# Mutating a nanobody against a MaoC-like domain-containing protein

The target was a MaoC-like domain-containing protein from Actinomycetes.

Target sequence: MQVGARLPERHITAVNAEHIKQVALVLRDSNPIHFDLEAVAKAGLGDREVNQGGSTMAYVLDLLTEWAGSRAALRTVSCSFRSNVFAGDDVVVGGEVTAITEDAAGALVECTVWAKTNGRRAIQGSATVAVPRRSAG

Starting nanobody sequence: QVQLQESGGGLVQAGGSLRLSCAASERLDDDYLLGWYRQAPGKEREFVATIYGDGNARYADSVKGRFTISRDNAKNTVYLQMNSLKPEDTAVYYCAAANGFTSGAMQYWGQGTQVTVSS

This is the structural model for those sequences.
């Protein structure tokens, strides 16, 4: 692993409109842009349901957890929400290693992370992951 | 914080045209959604037109075919070309911007410019 290494990409194909509505119900999120297409149009956003920010952030957390091998390895995650994800969008989640710092227990790996859709960044962020020291090393 | 300043409003006869401009105080990257909204006396503010950084534009049904939104990212400016104006287009027109986050609400608003269409 070296600075500049890319994390394995994670792909979400065609964000599901019914899932967006179900998440709104579970969270008791009354913002109508998640389920009311007239509200989406009146807001000038388009003609499809808007994904919850928490759901889009979960795509990033899933990438990091898979890459790190466990959630326990995630030390920090910080994300900025840059643009909406809509029902039917394809989302590509990725990241890039920006720094590696030695720790007494192993290495701390810093990376940028992102979620992209339709050429726009939906999320831009950073994370720190603890990589355990290998016994042979 | 982004500041937006509209210009180009005024009085025009029905059937006429106006071009509104909106200047942003700082460069807005391609992630920003830019748009025009309007508010007539006694009515709620309503969507008129929006444009994404890739040029994808949306229009309210009441203005389709008559209004055209465009943006010049190099000049940090969004325009609204209004043709075939009708008395019902009379309103204060607001420029608006959002970094396109999932909550959907416009984050920045101009002070508004009056458009009056006489019959």
């Amino acid at each position: 692993m070296q600075v500049g290494a890319r994390l394995p990409e994670r792909h979400i194909t065609a964000v599901n409109a019914e899932h967006i509505k179900q998440v709104a119900l579970v969270l008791r999120d009354s913002n109508p842009i998640h389920f009311d297409l007239e509200a989406v149009a009146k807001a000038g956003l388009g003609d499809r349901e808007v994904n919850q920010g928490g759901s889009t952030m979960a795509y990033v957390l899933d990438l990091l957890t898979e890459w790190a091998g466990s959630r326990a390895a995630l030390r920090t995650v910080s994300c900025s929400f840059r643009s909406n994800v809509f029902a039917g969008d394809d989302v590509v989640v990725g990241g890039e290693v920006t720094a590696i710092t030695e720790d007494a227990a192993g290495a701390l790996v810093e990376c940028t992370v992102w979620a992209k859709t339709n050429g726009r960044r939906a999320i831009q962020g950073s994370a720190t992951v603890a990589v355990p020291r290998r016994s042979a090393g | 914080q982004v500041q937006l300043q509209e210009s180009g409003g005024g009085l025009v006869q029905a059937g006429g045209s106006l071009r509104l401009s909106c200047a942003a105080s700082e460069r807005l990257d391609d992630d920003y959604l830019l748009g025009w909204y309007r508010q007539a006396p006694g009515k709620e503010r309503e969507f008129v037109a929006t444009i994404y950084g890739d040029g994808n534009a949306r229009y309210a049904d009441s203005v389709k075919g008559r209004f055209t939104i465009s943006r010049d990212n190099a000049k940090n400016t969004v325009y609204l070309q209004m043709n075939s104006l009708k008395p019902e287009d009379t309103a204060v027109y607001y420029c608006a911007a959002a970094n396109g986050f999932t909550s959907g609400a416009m984050q920045y608003w101009g002070q508004g410019t009056q458009v009056t269409v006489s019959s």

Every structure and effect described here came from a computed model of the interface, not from measurement.

## 1. F101Y

The starting nanobody served as the first baseline. Its CDR3 residue F101 packed against target F81, and F101Y added a hydroxyl to the ring. The mutation was predicted to diminish binding and was dropped. The variant could not be placed reliably on the target, so a poor fit for the hydroxyl was only a possible explanation.

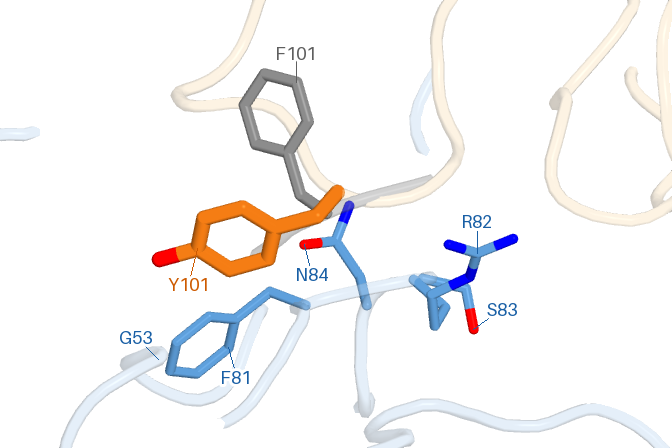
F101Y is shown near target F81, R82 and N84, with the old side chain gray, the new one orange and the target's residues blue. In every panel, a dashed line is a polar contact in that particular model; some don't hold up in repeat predictions, and the text doesn't count them.

## 2. T102H

T102H put an imidazole ring at a CDR3 position that only grazed target I33 and N84. Predicted affinity was essentially unchanged, and the baseline stood. H102 made no lasting contact, but the pose shifted. Binder G53 and D54 formed backbone hydrogen bonds with target R82, while binder Y37 and T50 lost their packing on target A43 and G44. These changes may have offset each other.

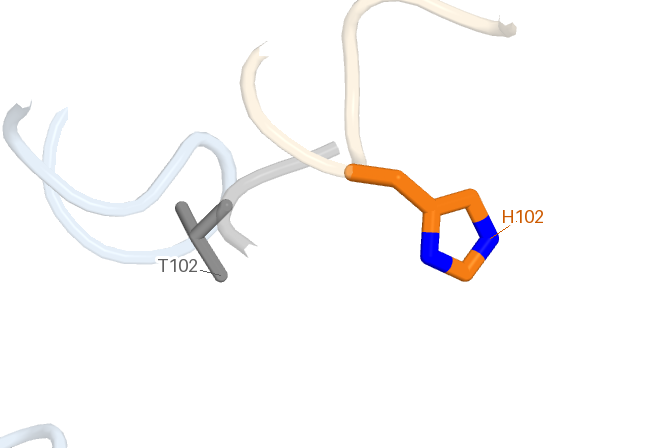
T102H is shown with the old binder laid onto the new pose and no target residue close enough to draw.

## 3. F101N

F101N replaced the CDR3 ring resting on target F81 with a small polar amide. The modelled complex was about as stable as before, so F101 stayed. N101 merely brushed target F81 and N84. Elsewhere, binder R58 gained a salt bridge to target D47, and binder Y37 lost its packing on target A43. The ring appeared dispensable, although the new salt bridge may have compensated.

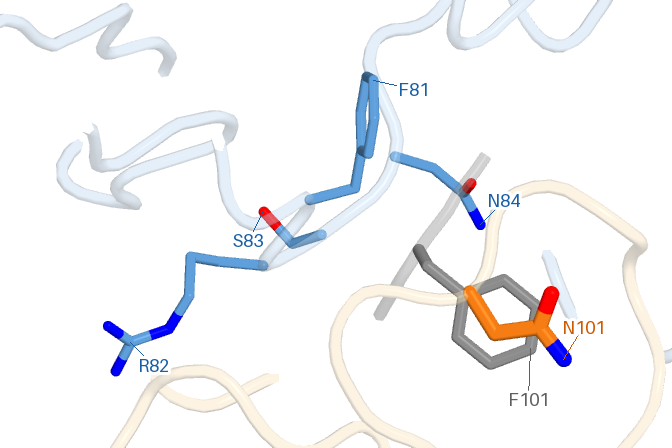
F101N is shown beside target F81, R82, S83 and N84.

## 4. S103I

In CDR3, S103 hydrogen-bonded through its backbone to target N31. S103I introduced a branched hydrophobic side chain. This was expected to reduce affinity and was not kept. No dependable pose emerged, but a nonpolar group branching close to the backbone may have suited these partly polar surroundings poorly.

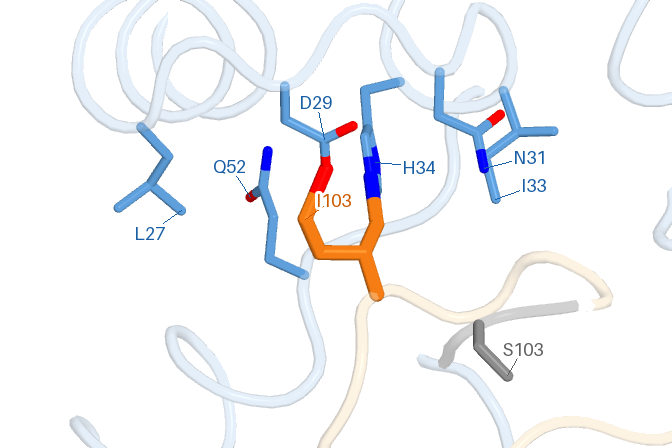
S103I is shown among target D29, N31, I33, H34 and Q52.

## 5. G100Y

G100Y placed a large aromatic side chain on a CDR3 glycine that lightly touched target R82, S83 and N84. The mutation was predicted to destabilize the complex, leaving the baseline in place. The variant's contacts were uncertain; the rigid ring may have been hard to accommodate.

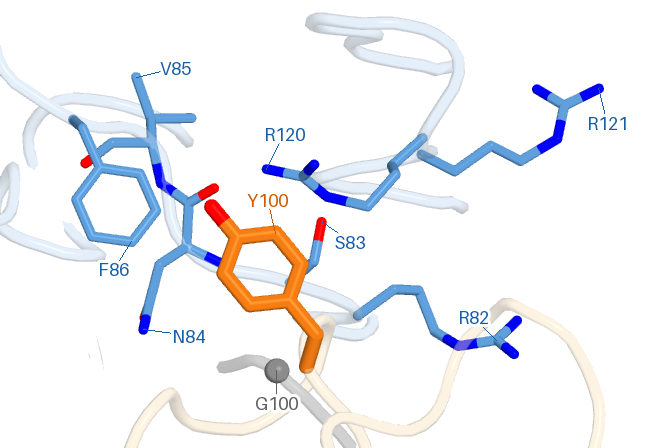
G100Y is laid onto the earlier design's pose, near target R82, S83, N84 and F86.

## 6. D31Y

D31 in CDR1 formed a salt bridge with target R82, and D31Y exchanged its carboxylate for a neutral aromatic group. Diminished binding was predicted, and the aspartate was retained. The variant had no trustworthy pose, though losing a compact polar partner for the target was a plausible cause.

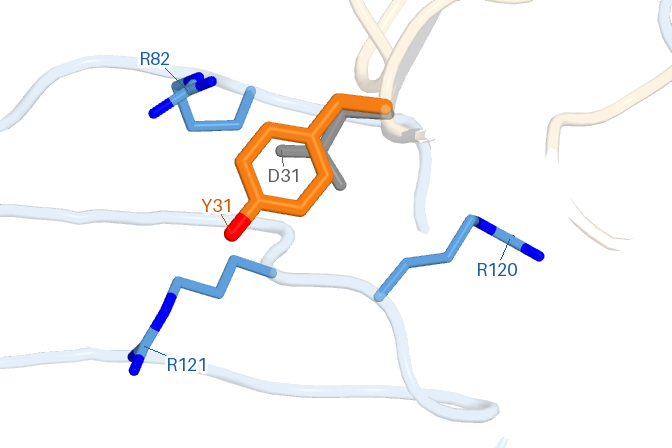
D31Y is laid onto the earlier design's pose, beside target R82, R120 and R121.

## 7. F101S

F101S shrank the CDR3 side chain that packed on target F81 to a serine. Expected affinity hardly moved, and the variant was set aside. S101 only skimmed target F81 and N84, and binder Y37 lost its packing on target A43. As with asparagine, the result suggested that the ring contributed little. Position 101 seemed to tolerate shrinking better than lengthening.

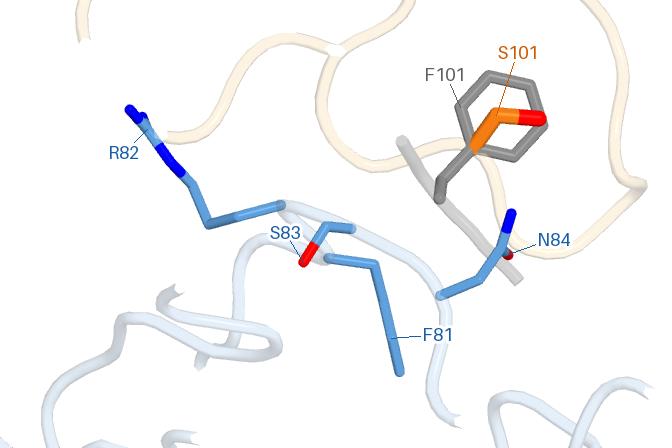
F101S is shown with target F81, R82, S83 and N84.

## 8. G100L

G100L added an aliphatic side chain where CDR3 had only faint contact with target R82, S83 and N84. It was predicted to boost binding greatly, and this variant became the baseline.

L100 packed against target F81, R82 and S83 in a shifted pose. Binder D31 gained a hydrogen bond to the target F81 backbone. Binder Y52 and S103 lost their hydrogen bonds to target L45 and N31, and binder T50 its packing on target G44. Leucine probably filled space that glycine left empty, with a shape that fitted better than tyrosine's.

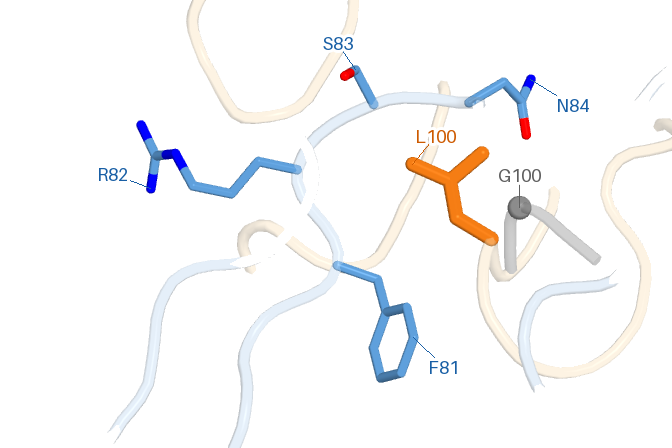
G100L is shown near target F81, R82, S83 and N84, with the old binder laid onto the new pose.

## 9. D31I

In the new baseline, CDR1 residue D31 hydrogen-bonded to target S80 and the F81 backbone, and also packed on F81. D31I made this position nonpolar. The prediction was reduced affinity, so the mutation was discarded. I31 kept the packing but neither hydrogen bond, while binder S103 gained one to target N31. Together with D31Y, this suggested a preference for a small polar side chain.

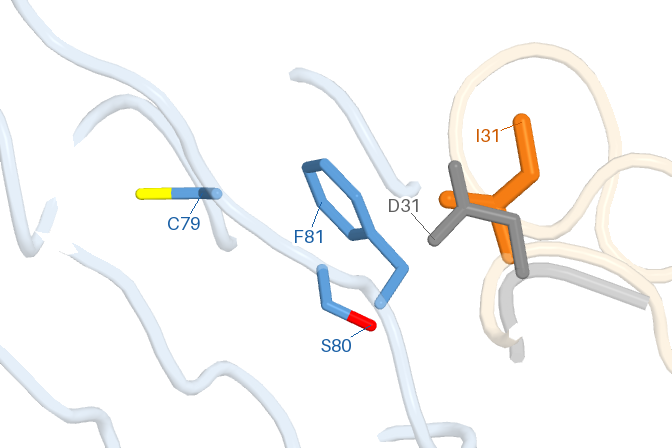
D31I is shown next to target C79, S80 and F81.

## 10. G104Q

G104Q gave a long amide side chain to a CDR3 glycine that grazed target I33 and L45. Predicted binding stayed about level, and glycine remained. Q104 packed on target V50, Q52 and N84 and hydrogen-bonded to the target G53 backbone. The contacts did not explain the lack of benefit, though burying an amide or losing glycine's flexibility can carry a cost.

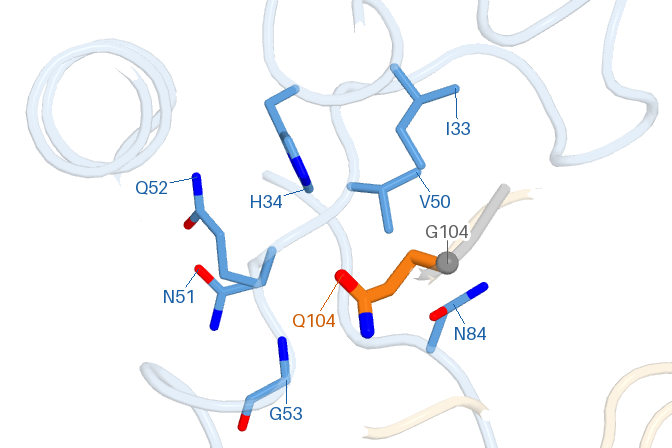
G104Q is shown among target I33, V50, Q52, G53 and N84.

## 11. A105L

A105 in CDR3 rested against target I33, and A105L enlarged it. The mutation had little effect on the predicted stability of the complex and was not adopted. L105 reached target P32 as well as I33, but alanine may already have supplied most of the useful packing.

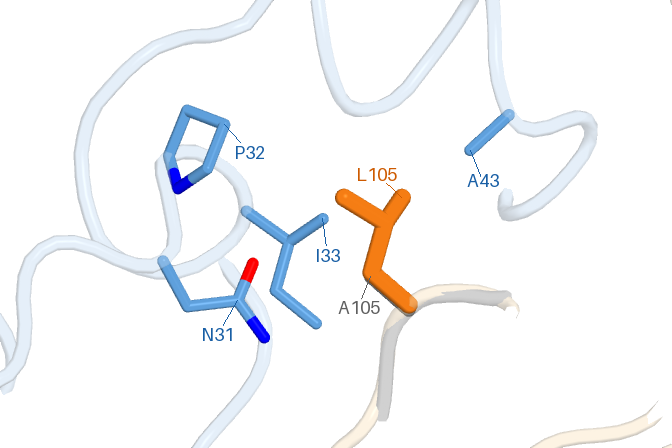
A105L is shown with target N31, P32, I33 and A43.

## 12. L100R

L100R replaced the CDR3 leucine lying against target F81, R82 and S83 with a longer, positively charged residue. A sharp reduction in affinity was expected, and leucine stayed. No reliable binding arrangement was found. Repulsion from target R82 was a possible cause, as was excess size, which would also fit the tyrosine result.

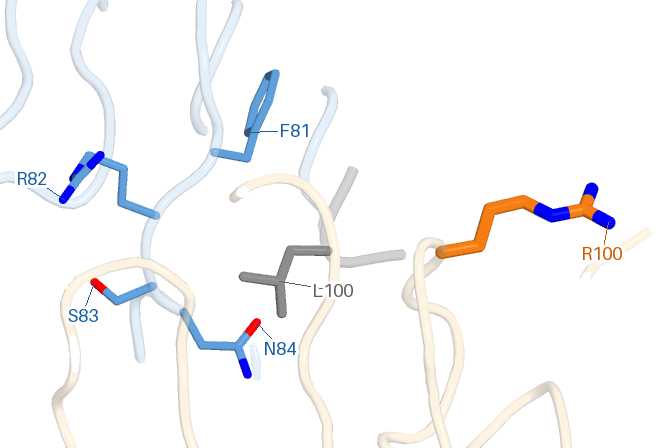
L100R is laid onto the earlier design's pose, near target F81, R82, S83 and N84.

## 13. N56F

N56 in CDR2 packed against target R120, and N56F swapped its amide for a phenyl ring. This was predicted to stabilize the complex, so it joined G100L in the baseline. F56 still lay against R120, and binder R58 gained packing on target G46. An aromatic face can pair well with arginine through a cation–π interaction, which may have improved an existing contact.

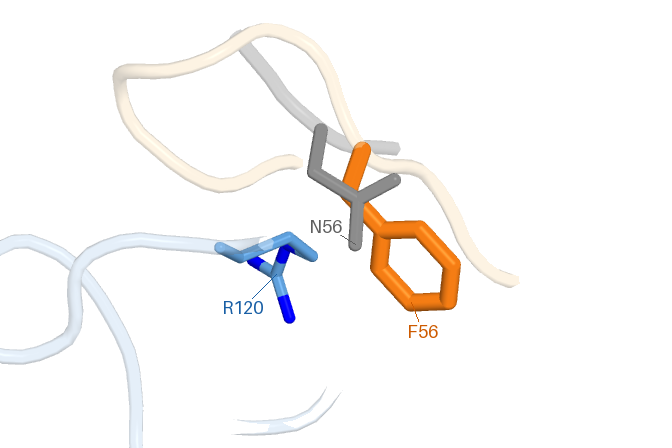
N56F is shown beside target R120.

## 14. S103Q

By this point, CDR3 residue S103 barely reached target N31. S103Q lengthened the side chain while keeping it polar. Enhanced affinity was expected, and the mutation was carried into the baseline.

Q103 packed on target G53, F81 and N84 and hydrogen-bonded to N84 and the S83 backbone. Binder R58 also gained packing on target F86. Meanwhile, binder D30 lost a salt bridge to target R82, and binder D31 lost its packing on target S80 and its bond to the F81 backbone. Glutamine's reach and hydrogen bonding probably outweighed these losses. Isoleucine offered neither, although it was tested on an earlier baseline.

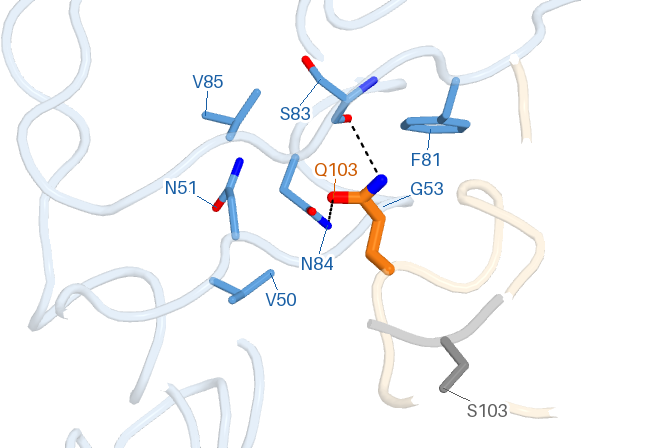
S103Q is shown among target G53, F81, S83 and N84.

## 15. R58Q

R58 in CDR2 lay across target L45, G46 and F86. R58Q shortened it and removed its charge. The mutation was predicted to destabilize the complex severely and was rejected. Q58 only brushed target G44. Binder T50 lost its packing on G44, and binder Q103 on target G53 and F81, although the salt bridge from binder D30 returned. Arginine's long side chain apparently helped seat the wider interface.

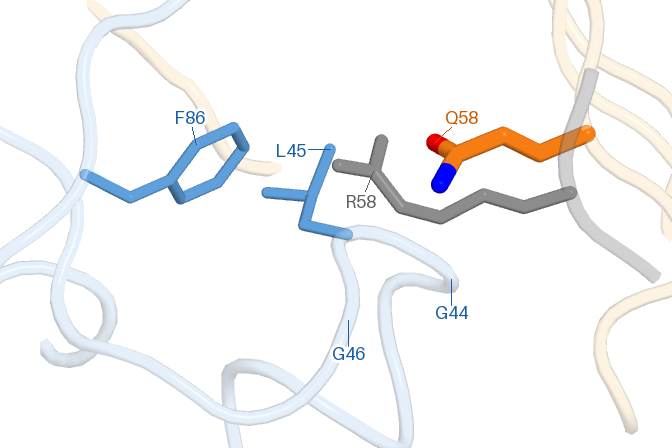
R58Q is shown with target G44, L45, G46 and F86.

## 16. Y52L

Y52 in CDR2 packed on target S83 and N84 and hydrogen-bonded to N84. Y52L removed both its ring and its hydroxyl. Predicted binding was greatly diminished, and the baseline held. L52 packed only on S83. Binder T50, R58 and Q103 lost packing on target G44, F86 and F81, respectively, while CDR1 regained contacts with target S80 and R82. Tyrosine likely both anchored N84 and supported neighboring contacts.

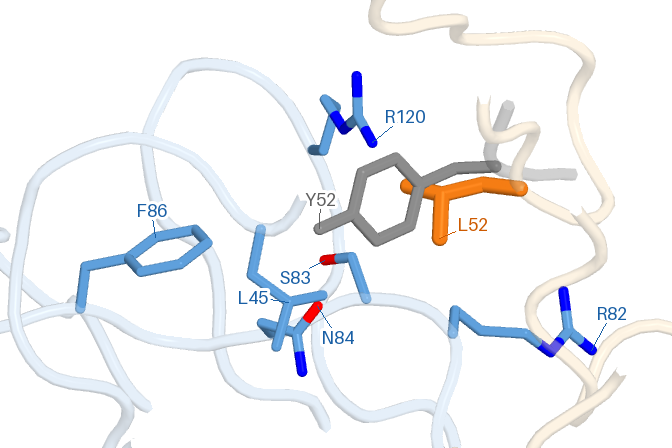
Y52L is shown near target S83, N84 and F86.

## The final design

The best design combined G100L, N56F and S103Q. Its interface was modelled with confidence, and its expected affinity was greatly enhanced over the start.

Final nanobody sequence: QVQLQESGGGLVQAGGSLRLSCAASERLDDDYLLGWYRQAPGKEREFVATIYGDGFARYADSVKGRFTISRDNAKNTVYLQMNSLKPEDTAVYYCAAANLFTQGAMQYWGQGTQVTVSS

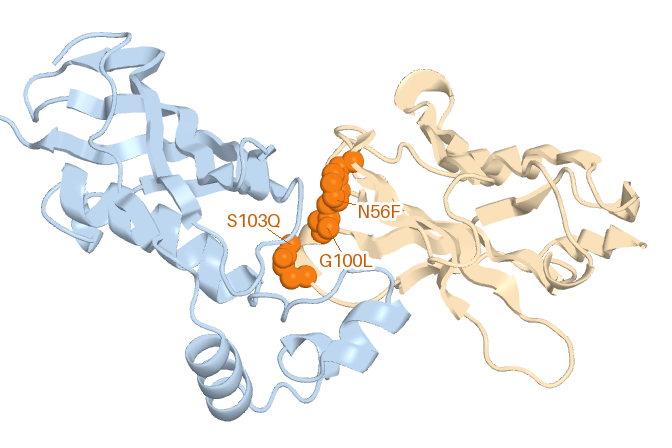
The whole final complex is shown with the target pale blue, the binder pale orange and the side chains that differ from the start as orange spheres.

## What this target wanted from a binder

The predictions favored a binder that gripped the target stretch from F81 to F86 with both CDR2 and CDR3. On the binder, this meant a medium aliphatic side chain at 100, a long hydrogen-bonding amide at 103, tyrosine at 52 against target S83 and N84, and arginine at 58 across target L45, G46 and F86. An aromatic ring at binder position 56 suited target R120, which also formed a salt bridge with binder D54. Framework residues Y37, F47 and T50 held target A43 and G44, but were never mutated.

The predictions disfavored tyrosine or arginine at binder position 100, tyrosine at 101, isoleucine at 103, large hydrophobic replacements for D31, and the shorter substitutes tried for Y52 and R58. Extra contacts at 104 and 105 brought no clear gain, and small polar residues were tolerated at 101. Overall, the predictions favored matching shape and chemistry at positions 52, 56, 58, 100 and 103 over simply touching more of the target.